Target sequence, a PucR family transcriptional regulator from Actinomycetes (possibly a single domain of it): MTTVLSPLLEARGGPESLLGTLEAVFASQGNQTAAARRLGVSTRAVTYRLERIRRLTGFSPDDPTQRFTLETAVLGARLLDWPAHPLR

Starting binder sequence, a nanobody: EVQLQASGGGFVQPGGSLRLSCAASGSTSSIDVMGWFRQAPGKEREFVSAINLRSSGSSYYADSVKGRFTISRDNSKNTVYLQMNSLRAEDTATYYCAPLNPVVDVDAYKYWGQGTQVTVSS

In silico complex, binder last:
Amino acid sequence: MTTVLSPLLEARGGPESLLGTLEAVFASQGNQTAAARRLGVSTRAVTYRLERIRRLTGFSPDDPTQRFTLETAVLGARLLDWPAHPLR
Amino acid sequence: EVQLQASGGGFVQPGGSLRLSCAASGSTSSIDVMGWFRQAPGKEREFVSAINLRSSGSSYYADSVKGRFTISRDNSKNTVYLQMNSLRAEDTATYYCAPLNPVVDVDAYKYWGQGTQVTVSS
Repeated sequence: MTTVLSPLLEARGGPESLLGTLEAVFASQGNQTAAARRLGVSTRAVTYRLERIRRLTGFSPDDPTQRFTLETAVLGARLLDWPAHPLR
Repeated sequence: EVQLQASGGGFVQPGGSLRLSCAASGSTSSIDVMGWFRQAPGKEREFVSAINLRSSGSSYYADSVKGRFTISRDNSKNTVYLQMNSLRAEDTATYYCAPLNPVVDVDAYKYWGQGTQVTVSS
């Protein structure tokens, strides 16, 4: 089963840190320093995780269309409690 | 294939109310989450609200609309609603509905449609 976010399942340590990073960045309107504060990590860690997300998914938060795709996918995942709760 | 139709927009004064509808037809059994979005001219698309269609109907709202907008569903009509109260000039936009499944069909945004215009003006 393939989704925009399915490649994150292959991340070392599981997908949660990357999903949480996307949420924090979107909640901070793209401000990575503010996202880092929300997450309790360094700004460098946020930058690294965003690069991992780009490499795994092929979607970049820097592109407005691709950012919208990532944002909507994350919102859907959280509402469905994916990946812990499988989709139909 | 799924067809989504947003409707119910109109012209309203600040403080007024409107109720938007998103009717789904076709192969709707695969839609687990439905979302409302809006776009004003010259601005990027903005998330408004979403609802989980699979269970008790848990929902989520953008901070800018919390307390003013309510998302709901009527499964017998395959329709999702957005009740908009206490409308402000900033809510002026074209409103769209679209599925938000994380098992997203790569063409999910082809269901975007023409939307429904909401104009809030004093």

Binder residues are numbered sequentially along the chain shown, not by an antibody scheme. All structures and binding outcomes here were computed, not measured: each change in binding reflects how a structure prediction model rated that variant's interface. Whether any of these designs binds in reality is unknown.

The modelled site was a largely nonpolar helical surface on the target, including Phe68, Leu75, Ala77, Leu79 and Leu80, bordered by loop residues Thr3, Trp82, Leu87 and Arg88. In the starting binder, CDR3 supplied much of the contact. Pro102 packed against the target's Gly76, Ala77, Leu80, Trp82 and Leu87, and its backbone hydrogen-bonded to Thr3. Val103 lay against Met1, Thr3 and Leu87, Leu100 against Leu75, and Tyr109 against Thr69. In CDR2, the Asn52 side chain hydrogen-bonded to the backbone of the target's Leu79. In CDR1, Asp32 formed a salt bridge with Arg88. Framework residues Phe37, Arg45, Phe47 and Tyr60 covered Phe68 and Leu75. Each design below was compared with the best design so far, called the reference.

## Design 1: Asn52Tyr and Pro102Phe

For binding to the target, Asn52Tyr with Pro102Phe was predicted to be harmful, and the reference stayed as it was. Asn52 in CDR2 had bonded to the backbone of target Leu79, while Pro102 in CDR3 had filled the surface around Ala77 and Trp82. The model gave no reliable placement for either new side chain. Both are much bulkier than the originals, so crowding is a possible cause, but the two effects cannot be separated.

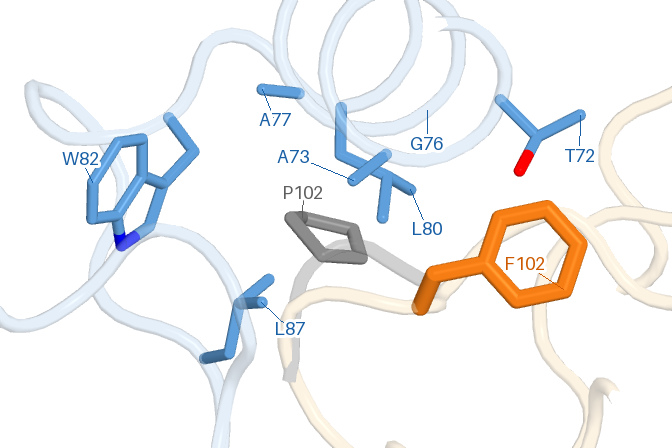
Close-up of Pro102Phe, with the old side chain in gray, the new one in orange, and target residues including Ala77, Leu80, Trp82 and Leu87 in blue. Only one of the repeated predictions is pictured each time, with dashes for its possible hydrogen bonds; a bond that most other predictions lack is treated as absent in the text.

## Design 2: Asn101Val and Val103Lys

From what the model says, Asn101Val with Val103Lys likely had no effect on binding; the reference was kept. Residue 101 in CDR3 had no steady target contact before or after. At 103, valine had packed on the target's Met1, Thr3 and Leu87, whereas lysine kept only Met1. Neighboring Pro102 also lost its packing on Gly76. The contacts do not explain why these losses carried no predicted cost.

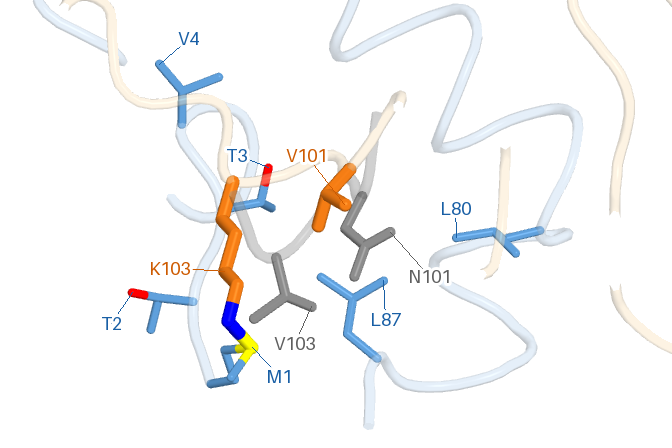
Close-up of Val103Lys and Asn101Val near target residues Met1, Thr3, Val4 and Leu87.

## Design 3: Asn52Phe

Were the binder to take on Asn52Phe, the predicted result would be a loss of binding. The reference was unchanged. This replacement stood alone, so the loss belongs to position 52. Asparagine's side chain had hydrogen-bonded to the backbone of target Leu79; phenylalanine was not placed with confidence. Its nonpolar ring cannot make such a bond, which probably contributed.

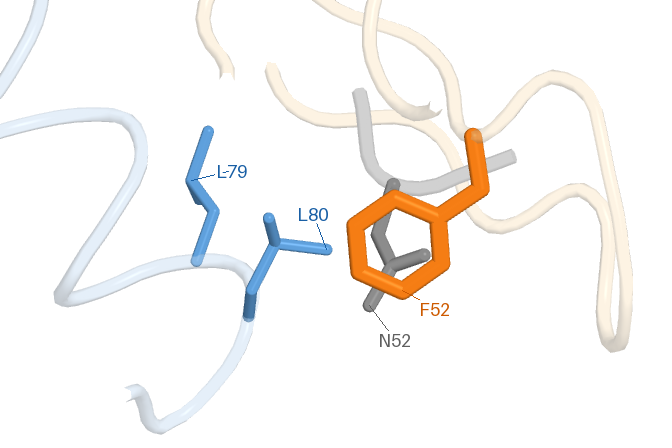
Close-up of Asn52Phe beside target residues Leu79 and Leu80.

## Design 4: Asn52Leu and Ser58Trp

The reference was changed by Asn52Leu and Ser58Trp, both in CDR2. What followed for predicted binding was impairment, and neither replacement was carried forward. Asn52 had held the backbone of target Leu79, and Ser58 had made only marginal contact with the same residue. Neither new side chain received a dependable position. Leucine, like phenylalanine, cannot replace the side-chain hydrogen bond, although the much larger tryptophan may also have contributed.

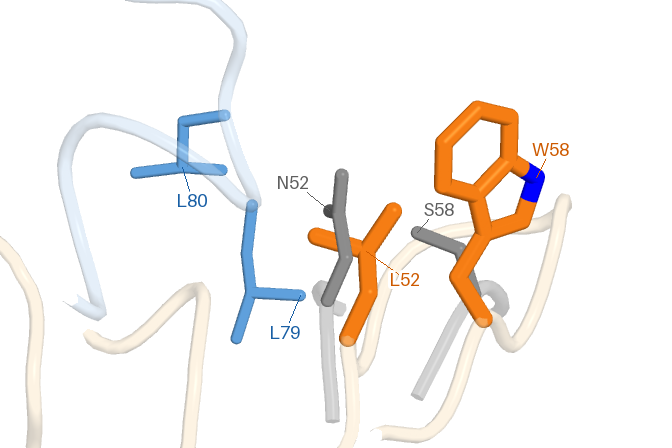
Close-up of Asn52Leu and Ser58Trp around target residues Leu79 and Leu80.

## Design 5: Pro102Leu and Val103Gln

It seems that Pro102Leu with Val103Gln, when placed in the reference, was inconsequential for predicted binding. The reference remained in place. Leu102 still packed on the target's Gly76, Ala77 and Leu87, added Thr3 and Ala73, and formed a backbone-to-backbone hydrogen bond with Val4. It gave up Leu80 and Trp82. Gln103 kept Met1 but lost Thr3 and Leu87. Leucine is also nonpolar, which may be why much of the contact at 102 survived.

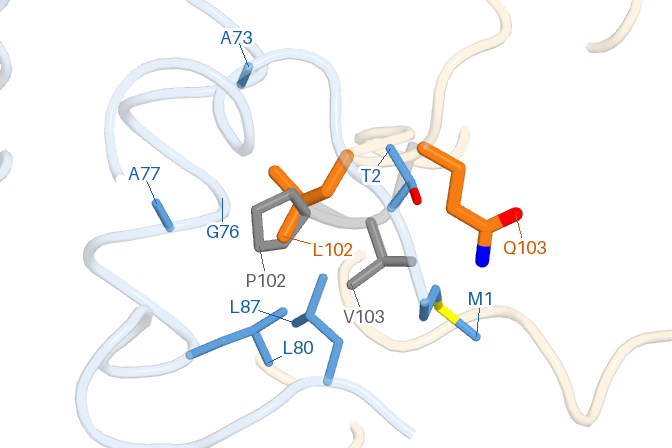
Close-up of Pro102Leu and Val103Gln, with target residues Met1, Ala73, Gly76, Ala77 and Leu87.

## Design 6: Arg54Tyr and Tyr109Thr

For binding to the target, Arg54Tyr with Tyr109Thr was predicted to be inconsequential, so the reference did not change. Arg54 in CDR2 had packed on the target's Arg88 despite their like charges; Tyr54 kept the packing without the repulsion. In CDR3, Tyr109 had packed on Thr69 and hydrogen-bonded to Thr72, and the smaller threonine held neither steadily. A gain at 54 may have offset a loss at 109, but the pair does not reveal either effect alone.

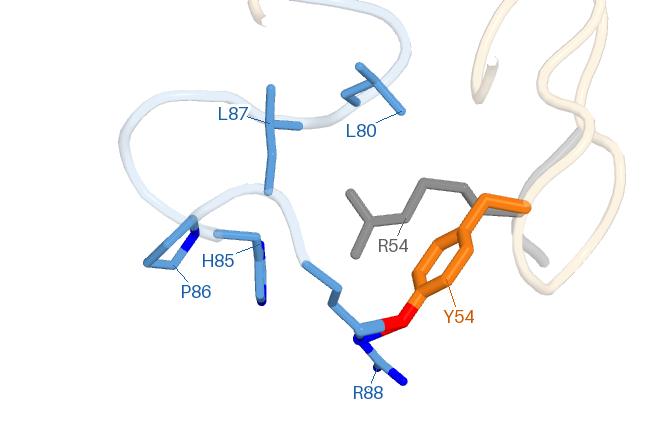
Close-up of Arg54Tyr near target residues His85, Pro86, Leu87 and Arg88.

## Design 7: Val104Asn

From what the model says, Val104Asn likely had no effect on binding, and the reference was retained. Val104 in CDR3 had only grazed the target's Thr2, Thr3 and Val4, and Asn104 made similarly marginal contact with Thr3 and Val4. With so little contact at stake, the change from nonpolar to polar probably mattered little.

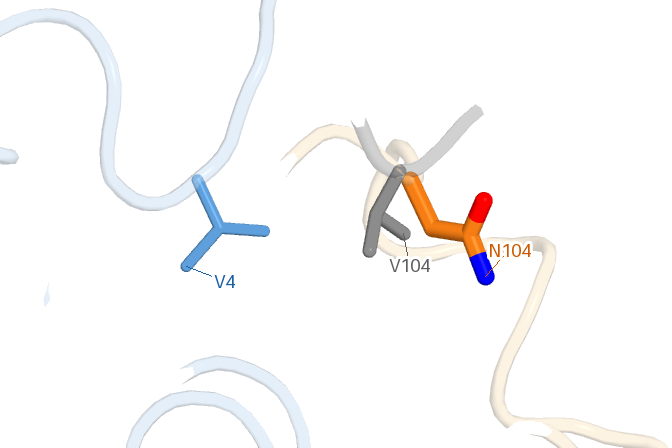
Close-up of Val104Asn beside target residue Val4.

## Design 8: Val106Ile

Were the binder to take on Val106Ile, the predicted result would be an improvement in binding. This design became the new reference. Val106 in CDR3 had made no steady target contact, while Ile106 packed on the target's Phe68 and Thr72. The slightly larger nonpolar side chain probably suited this patch. Nearby, Asp105 gained packing and a hydrogen bond at Thr69, and Leu100 gained Gly76. The salt bridge from Glu44 to target Arg67 disappeared, as did Pro102's packing on Leu80.

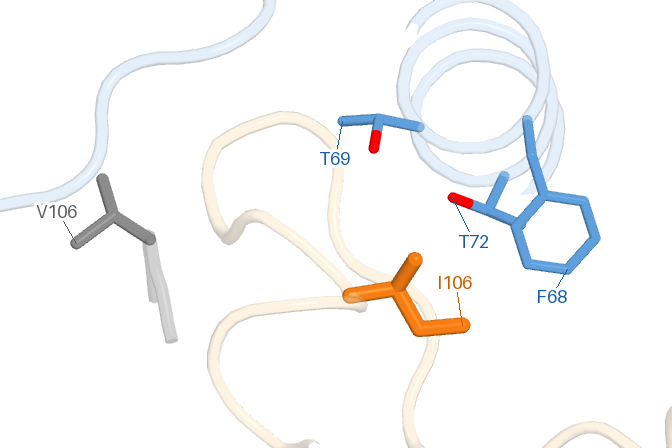
Close-up of Val106Ile with target residues Phe68, Thr69 and Thr72, the old binder laid onto the new pose.

## Design 9: Asp32Tyr and Val103Leu

The reference was changed by Asp32Tyr in CDR1 and Val103Leu in CDR3. What followed for predicted binding was impairment, so both were dropped. Asp32 had packed on the target's Leu80, and Tyr32 reached both Leu80 and Leu87. Leu103 kept a backbone-to-backbone hydrogen bond with Val4 but lost the one with Thr3, while packing on Ser6, Trp82 and Leu87. These contacts do not account for the loss. Removing Asp32's negative charge near the target's Arg88 may have mattered.

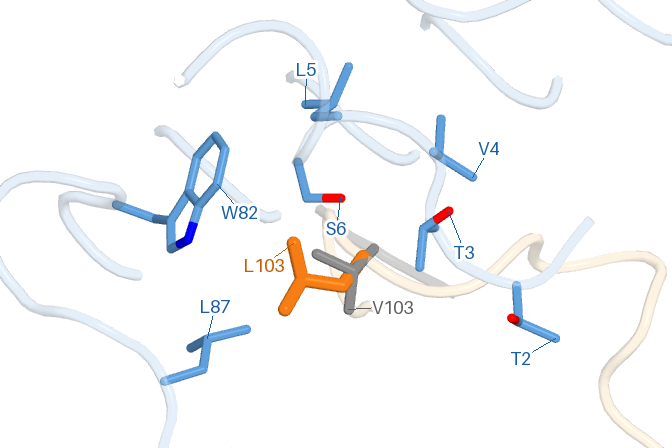
Close-up of Val103Leu among target residues Thr3, Val4, Ser6, Trp82 and Leu87.

## Design 10: Asp32Glu and Leu100Glu

It seems that Asp32Glu with Leu100Glu, when placed in the reference, was strongly unfavorable to predicted binding. The reference stood. Asp32 had packed on target Leu80, and Leu100 in CDR3 on Leu75 and Gly76. Neither glutamate could be placed with confidence. A charged side chain at 100 would be poorly matched to that nonpolar surface, a likely contributor, though the pair leaves the share of each replacement open.

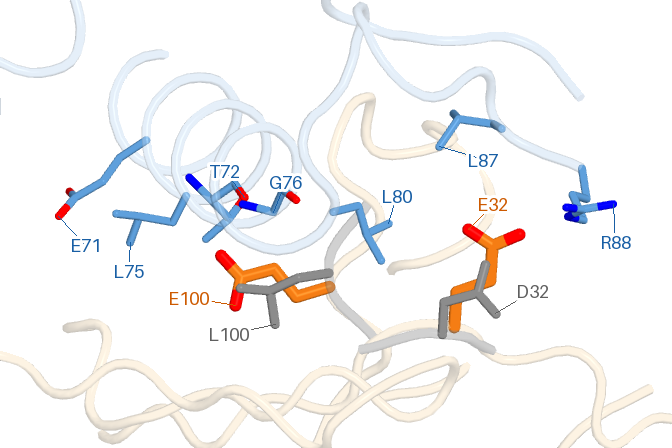
Close-up of Leu100Glu and Asp32Glu near target residues Leu75, Gly76, Leu80 and Arg88.

## Design 11: Asn101Gly and Val103Leu

For binding to the target, Asn101Gly with Val103Leu was predicted to be beneficial, and this design became the new reference. Residue 101 touched the target only lightly in either form, with glycine near Thr72, Ala73 and Gly76. Leu103 packed on Thr3, Ser6 and Leu87, exchanging the valine's backbone hydrogen bonds for broader side-chain contact. Its larger nonpolar side chain may have helped, but Val103Leu had also appeared in a losing pair, so glycine may have been important. Asp105's contacts with Thr69 and Leu100's with Gly76 were lost.

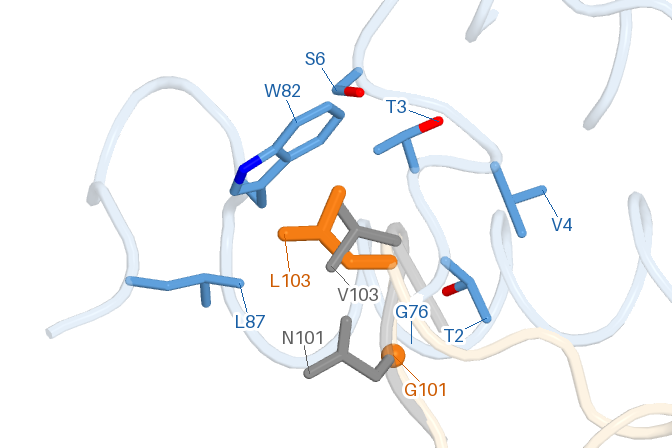
Close-up of Val103Leu and Asn101Gly with target residues Thr3, Ser6, Gly76, Trp82 and Leu87.

## Design 12: Pro102Met and Leu103His

From what the model says, Pro102Met with Leu103His likely diminished binding by a large margin. The reference was kept. Pro102 had paired backbone-to-backbone with target Leu5 and packed on Leu5, Ala77, Trp82 and Leu87. Met102 retained the last three, added Thr3 and Gly76, and lost Leu5. His103 touched only Met1, giving up Thr3, Ser6 and Leu87. The more polar histidine may have suited this nonpolar pocket poorly, though the pair does not isolate it. Ile106 also lost Phe68.

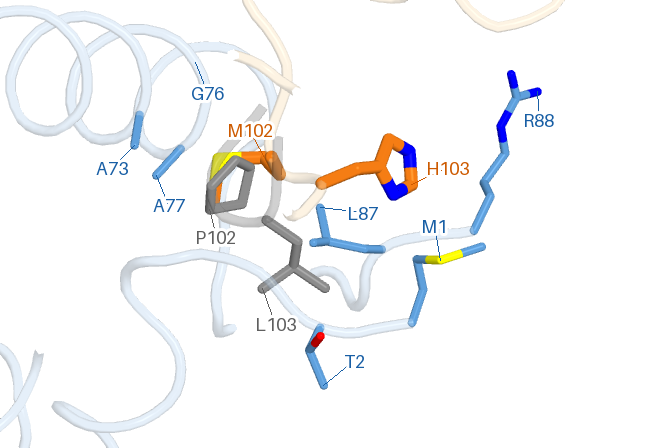
Close-up of Pro102Met and Leu103His near target residues Met1, Gly76, Ala77 and Leu87.

## Design 13: Asn52Tyr and Asp107Glu

Were the binder to take on Asn52Tyr and Asp107Glu, the predicted result would be a large loss of binding. The reference was unchanged. Tyr52 packed on the target's Leu80 but lost the side-chain hydrogen bond to the Leu79 backbone, a likely part of the cost. In CDR3, Glu107 kept Asp107's packing on Thr65 and added Phe68. Asp105 regained its hydrogen bond to Thr69 and Ile106 its packing on Thr72, yet these gains did not rescue the prediction.

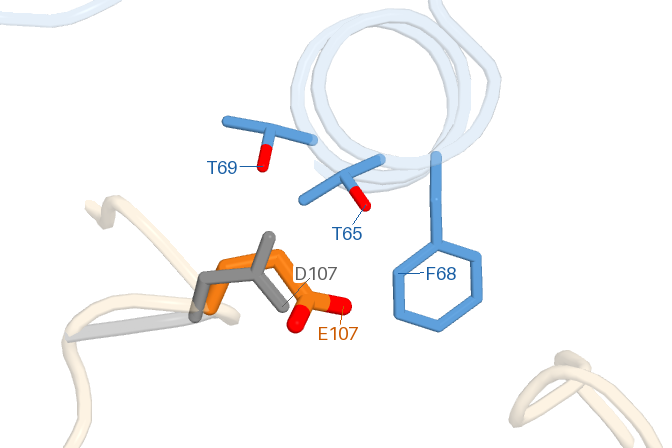
Close-up of Asp107Glu beside target residues Thr65, Phe68 and Thr69.

## Design 14: Pro102Gly

The reference was changed by Pro102Gly alone. What followed for predicted binding was severe impairment, and the replacement was not carried forward. Pro102's packing on the target's Leu5, Ala77, Trp82 and Leu87 vanished, along with its backbone pairing to Leu5; Gly102 only brushed Ala73. Glycine has no side chain to cover this nonpolar surface, which probably explains much of the loss. Leu103 also lost Thr3, and Ile106 lost Phe68.

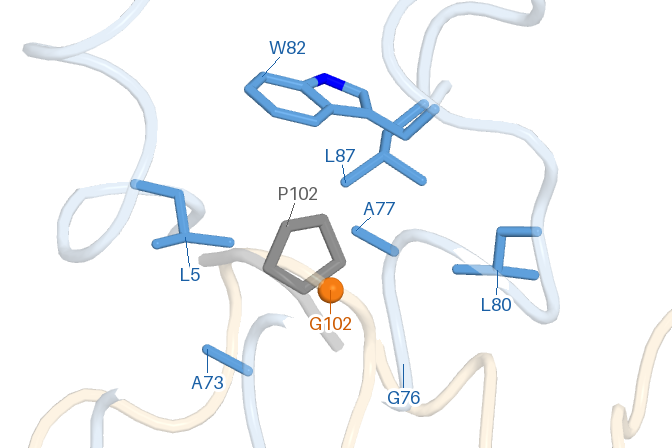
Close-up of Pro102Gly with target residues Leu5, Ala77, Trp82 and Leu87.

## Design 15: Ser56Gly and Gly101Asn

It seems that Ser56Gly with Gly101Asn, when placed in the reference, was strongly unfavorable to predicted binding. Neither was kept. Ser56 in CDR2 had only grazed the target's Leu79, and Gly56 lost even that. Asn101 shifted the light contact at 101 from Thr72, Ala73 and Gly76 to Leu87. Leu103 gained Trp82, while Leu100 lost Thr72. The bulkier, polar asparagine may have fitted less well beside the helix, but the contacts hardly explain so large a drop.

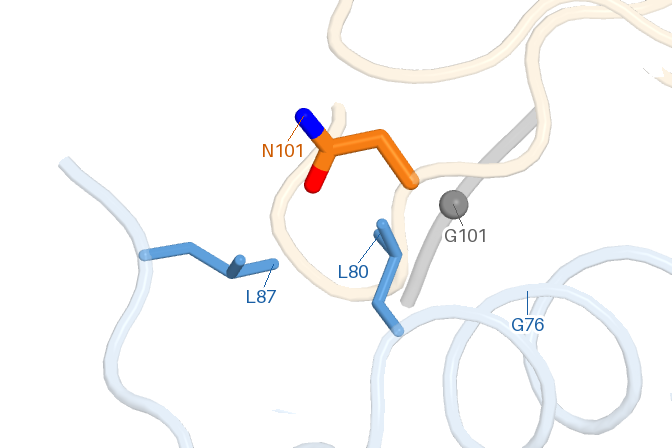
Close-up of Gly101Asn near target residues Gly76, Leu80 and Leu87.

## Design 16: Leu53Val and Asp107Gly

For binding to the target, Leu53Val with Asp107Gly was predicted to be beneficial, and the design became the new reference. Residue 53 in CDR2 made no steady contact in either form. In CDR3, Asp107 had packed on the target's Thr65; Gly107 instead made a backbone hydrogen bond to Thr69. Asp105 regained Thr69 and Ile106 regained Thr72, but both gains had also appeared in the failed Asp107Glu pair. The new backbone bond is therefore the likelier contributor, though Leu53Val was not tested separately.

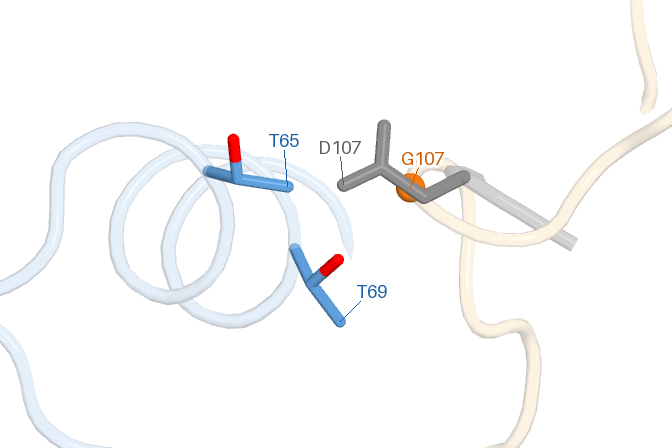
Close-up of Asp107Gly beside target residues Thr65 and Thr69.

## Design 17: Ile31Asp and Pro102Ala

From what the model says, Ile31Asp with Pro102Ala likely diminished binding by a large margin, and the reference was retained. Ile31 in CDR1 had no steady target contact, whereas Pro102 still packed on Leu5, Ala77, Trp82 and Leu87. Neither new residue was placed reliably. Alanine's smaller side chain would cover less of the nonpolar surface, a probable factor, but a new charge at 31 cannot be excluded.

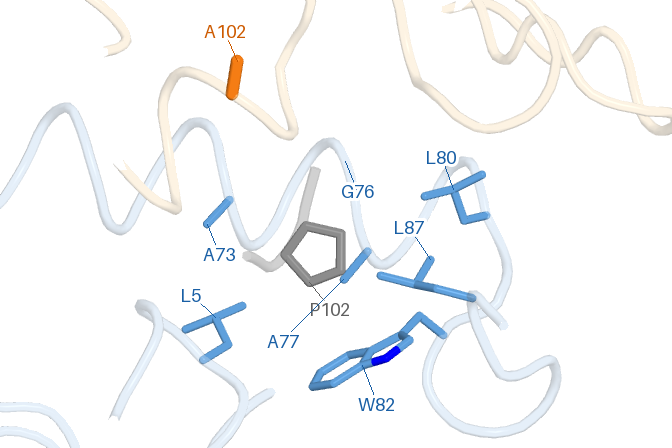
Close-up of Pro102Ala with target residues Leu5, Ala77, Trp82 and Leu87, the variant laid onto the earlier design's pose.

## Design 18: Val104Ala and Asp105Asn

Were the binder to take on Val104Ala and Asp105Asn, the predicted result would be a loss of binding. The reference therefore stood. Ala104 made the same faint contacts with the target's Val4, Thr69 and Ala73 as valine had. Asn105 likewise kept its packing on Phe59 and Thr69 and its hydrogen bond to Thr69. Only Leu100's packing on Thr72 was lost. Asparagine lacks aspartate's negative charge, but the contacts do not show why that would matter.

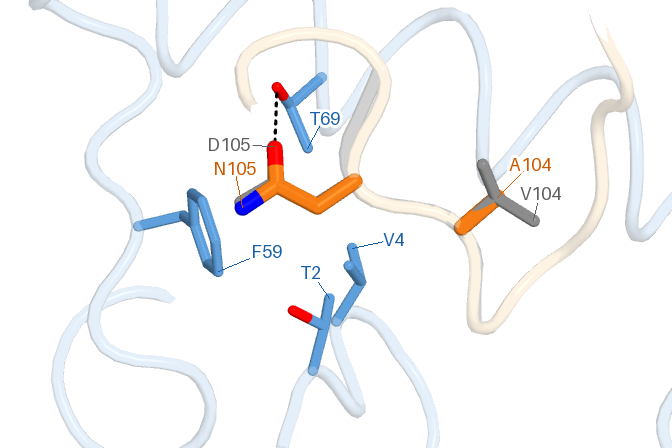
Close-up of Asp105Asn and Val104Ala near target residues Val4, Phe59 and Thr69.

## Final design and what the target favors

The best design overall was the one reached with Leu53Val and Asp107Gly, which also carried Asn101Gly, Val103Leu and Val106Ile. It was predicted to bind far better than the starting binder, with a confidently modelled interface.

Final binder sequence: EVQLQASGGGFVQPGGSLRLSCAASGSTSSIDVMGWFRQAPGKEREFVSAINVRSSGSSYYADSVKGRFTISRDNSKNTVYLQMNSLRAEDTATYYCAPLGPLVDIGAYKYWGQGTQVTVSS

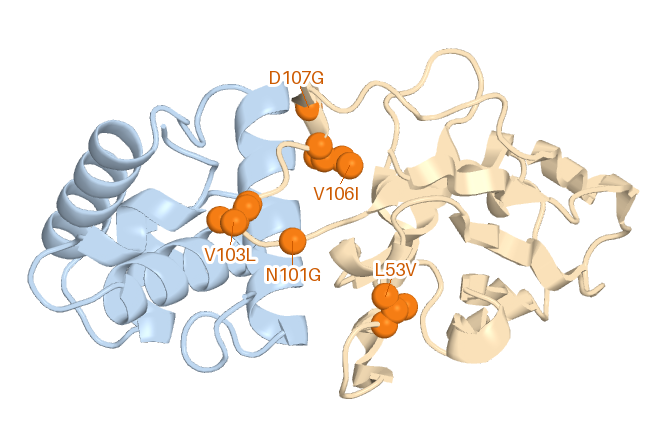
The whole final complex, with the target in pale blue, the binder in pale orange, and the side chains that differ from the start as orange spheres.

The predictions favored a compact, mostly nonpolar CDR3 against this target. Position 102 was central: proline covered Leu5, Ala77, Trp82 and Leu87, and glycine alone brought a large predicted loss. Alanine, methionine and phenylalanine also lost, but in pairs, while leucine was tolerated in the starting binder alongside Val103Gln. Position 106 favored isoleucine, which reached Phe68 and Thr72. Leucine at 103 was favored together with Gly101; polar residues there were neutral early on, but histidine lost alongside Pro102Met.

At 52, asparagine's hydrogen bond to the Leu79 backbone appeared worth protecting, since phenylalanine lost on its own and tyrosine and leucine lost in pairs. Position 107 favored glycine and its backbone bond to Thr69, with the caveat that Leu53Val came with it. Asp32 and Asp105 are best left alone, though every loss there involved a second replacement. A charge at 100, facing the nonpolar helix, is best avoided on the same cautious footing. Position 104 tolerated asparagine, and exchanging Arg54 for tyrosine was neutral alongside Tyr109Thr, so these edges of the interface appear more open to change.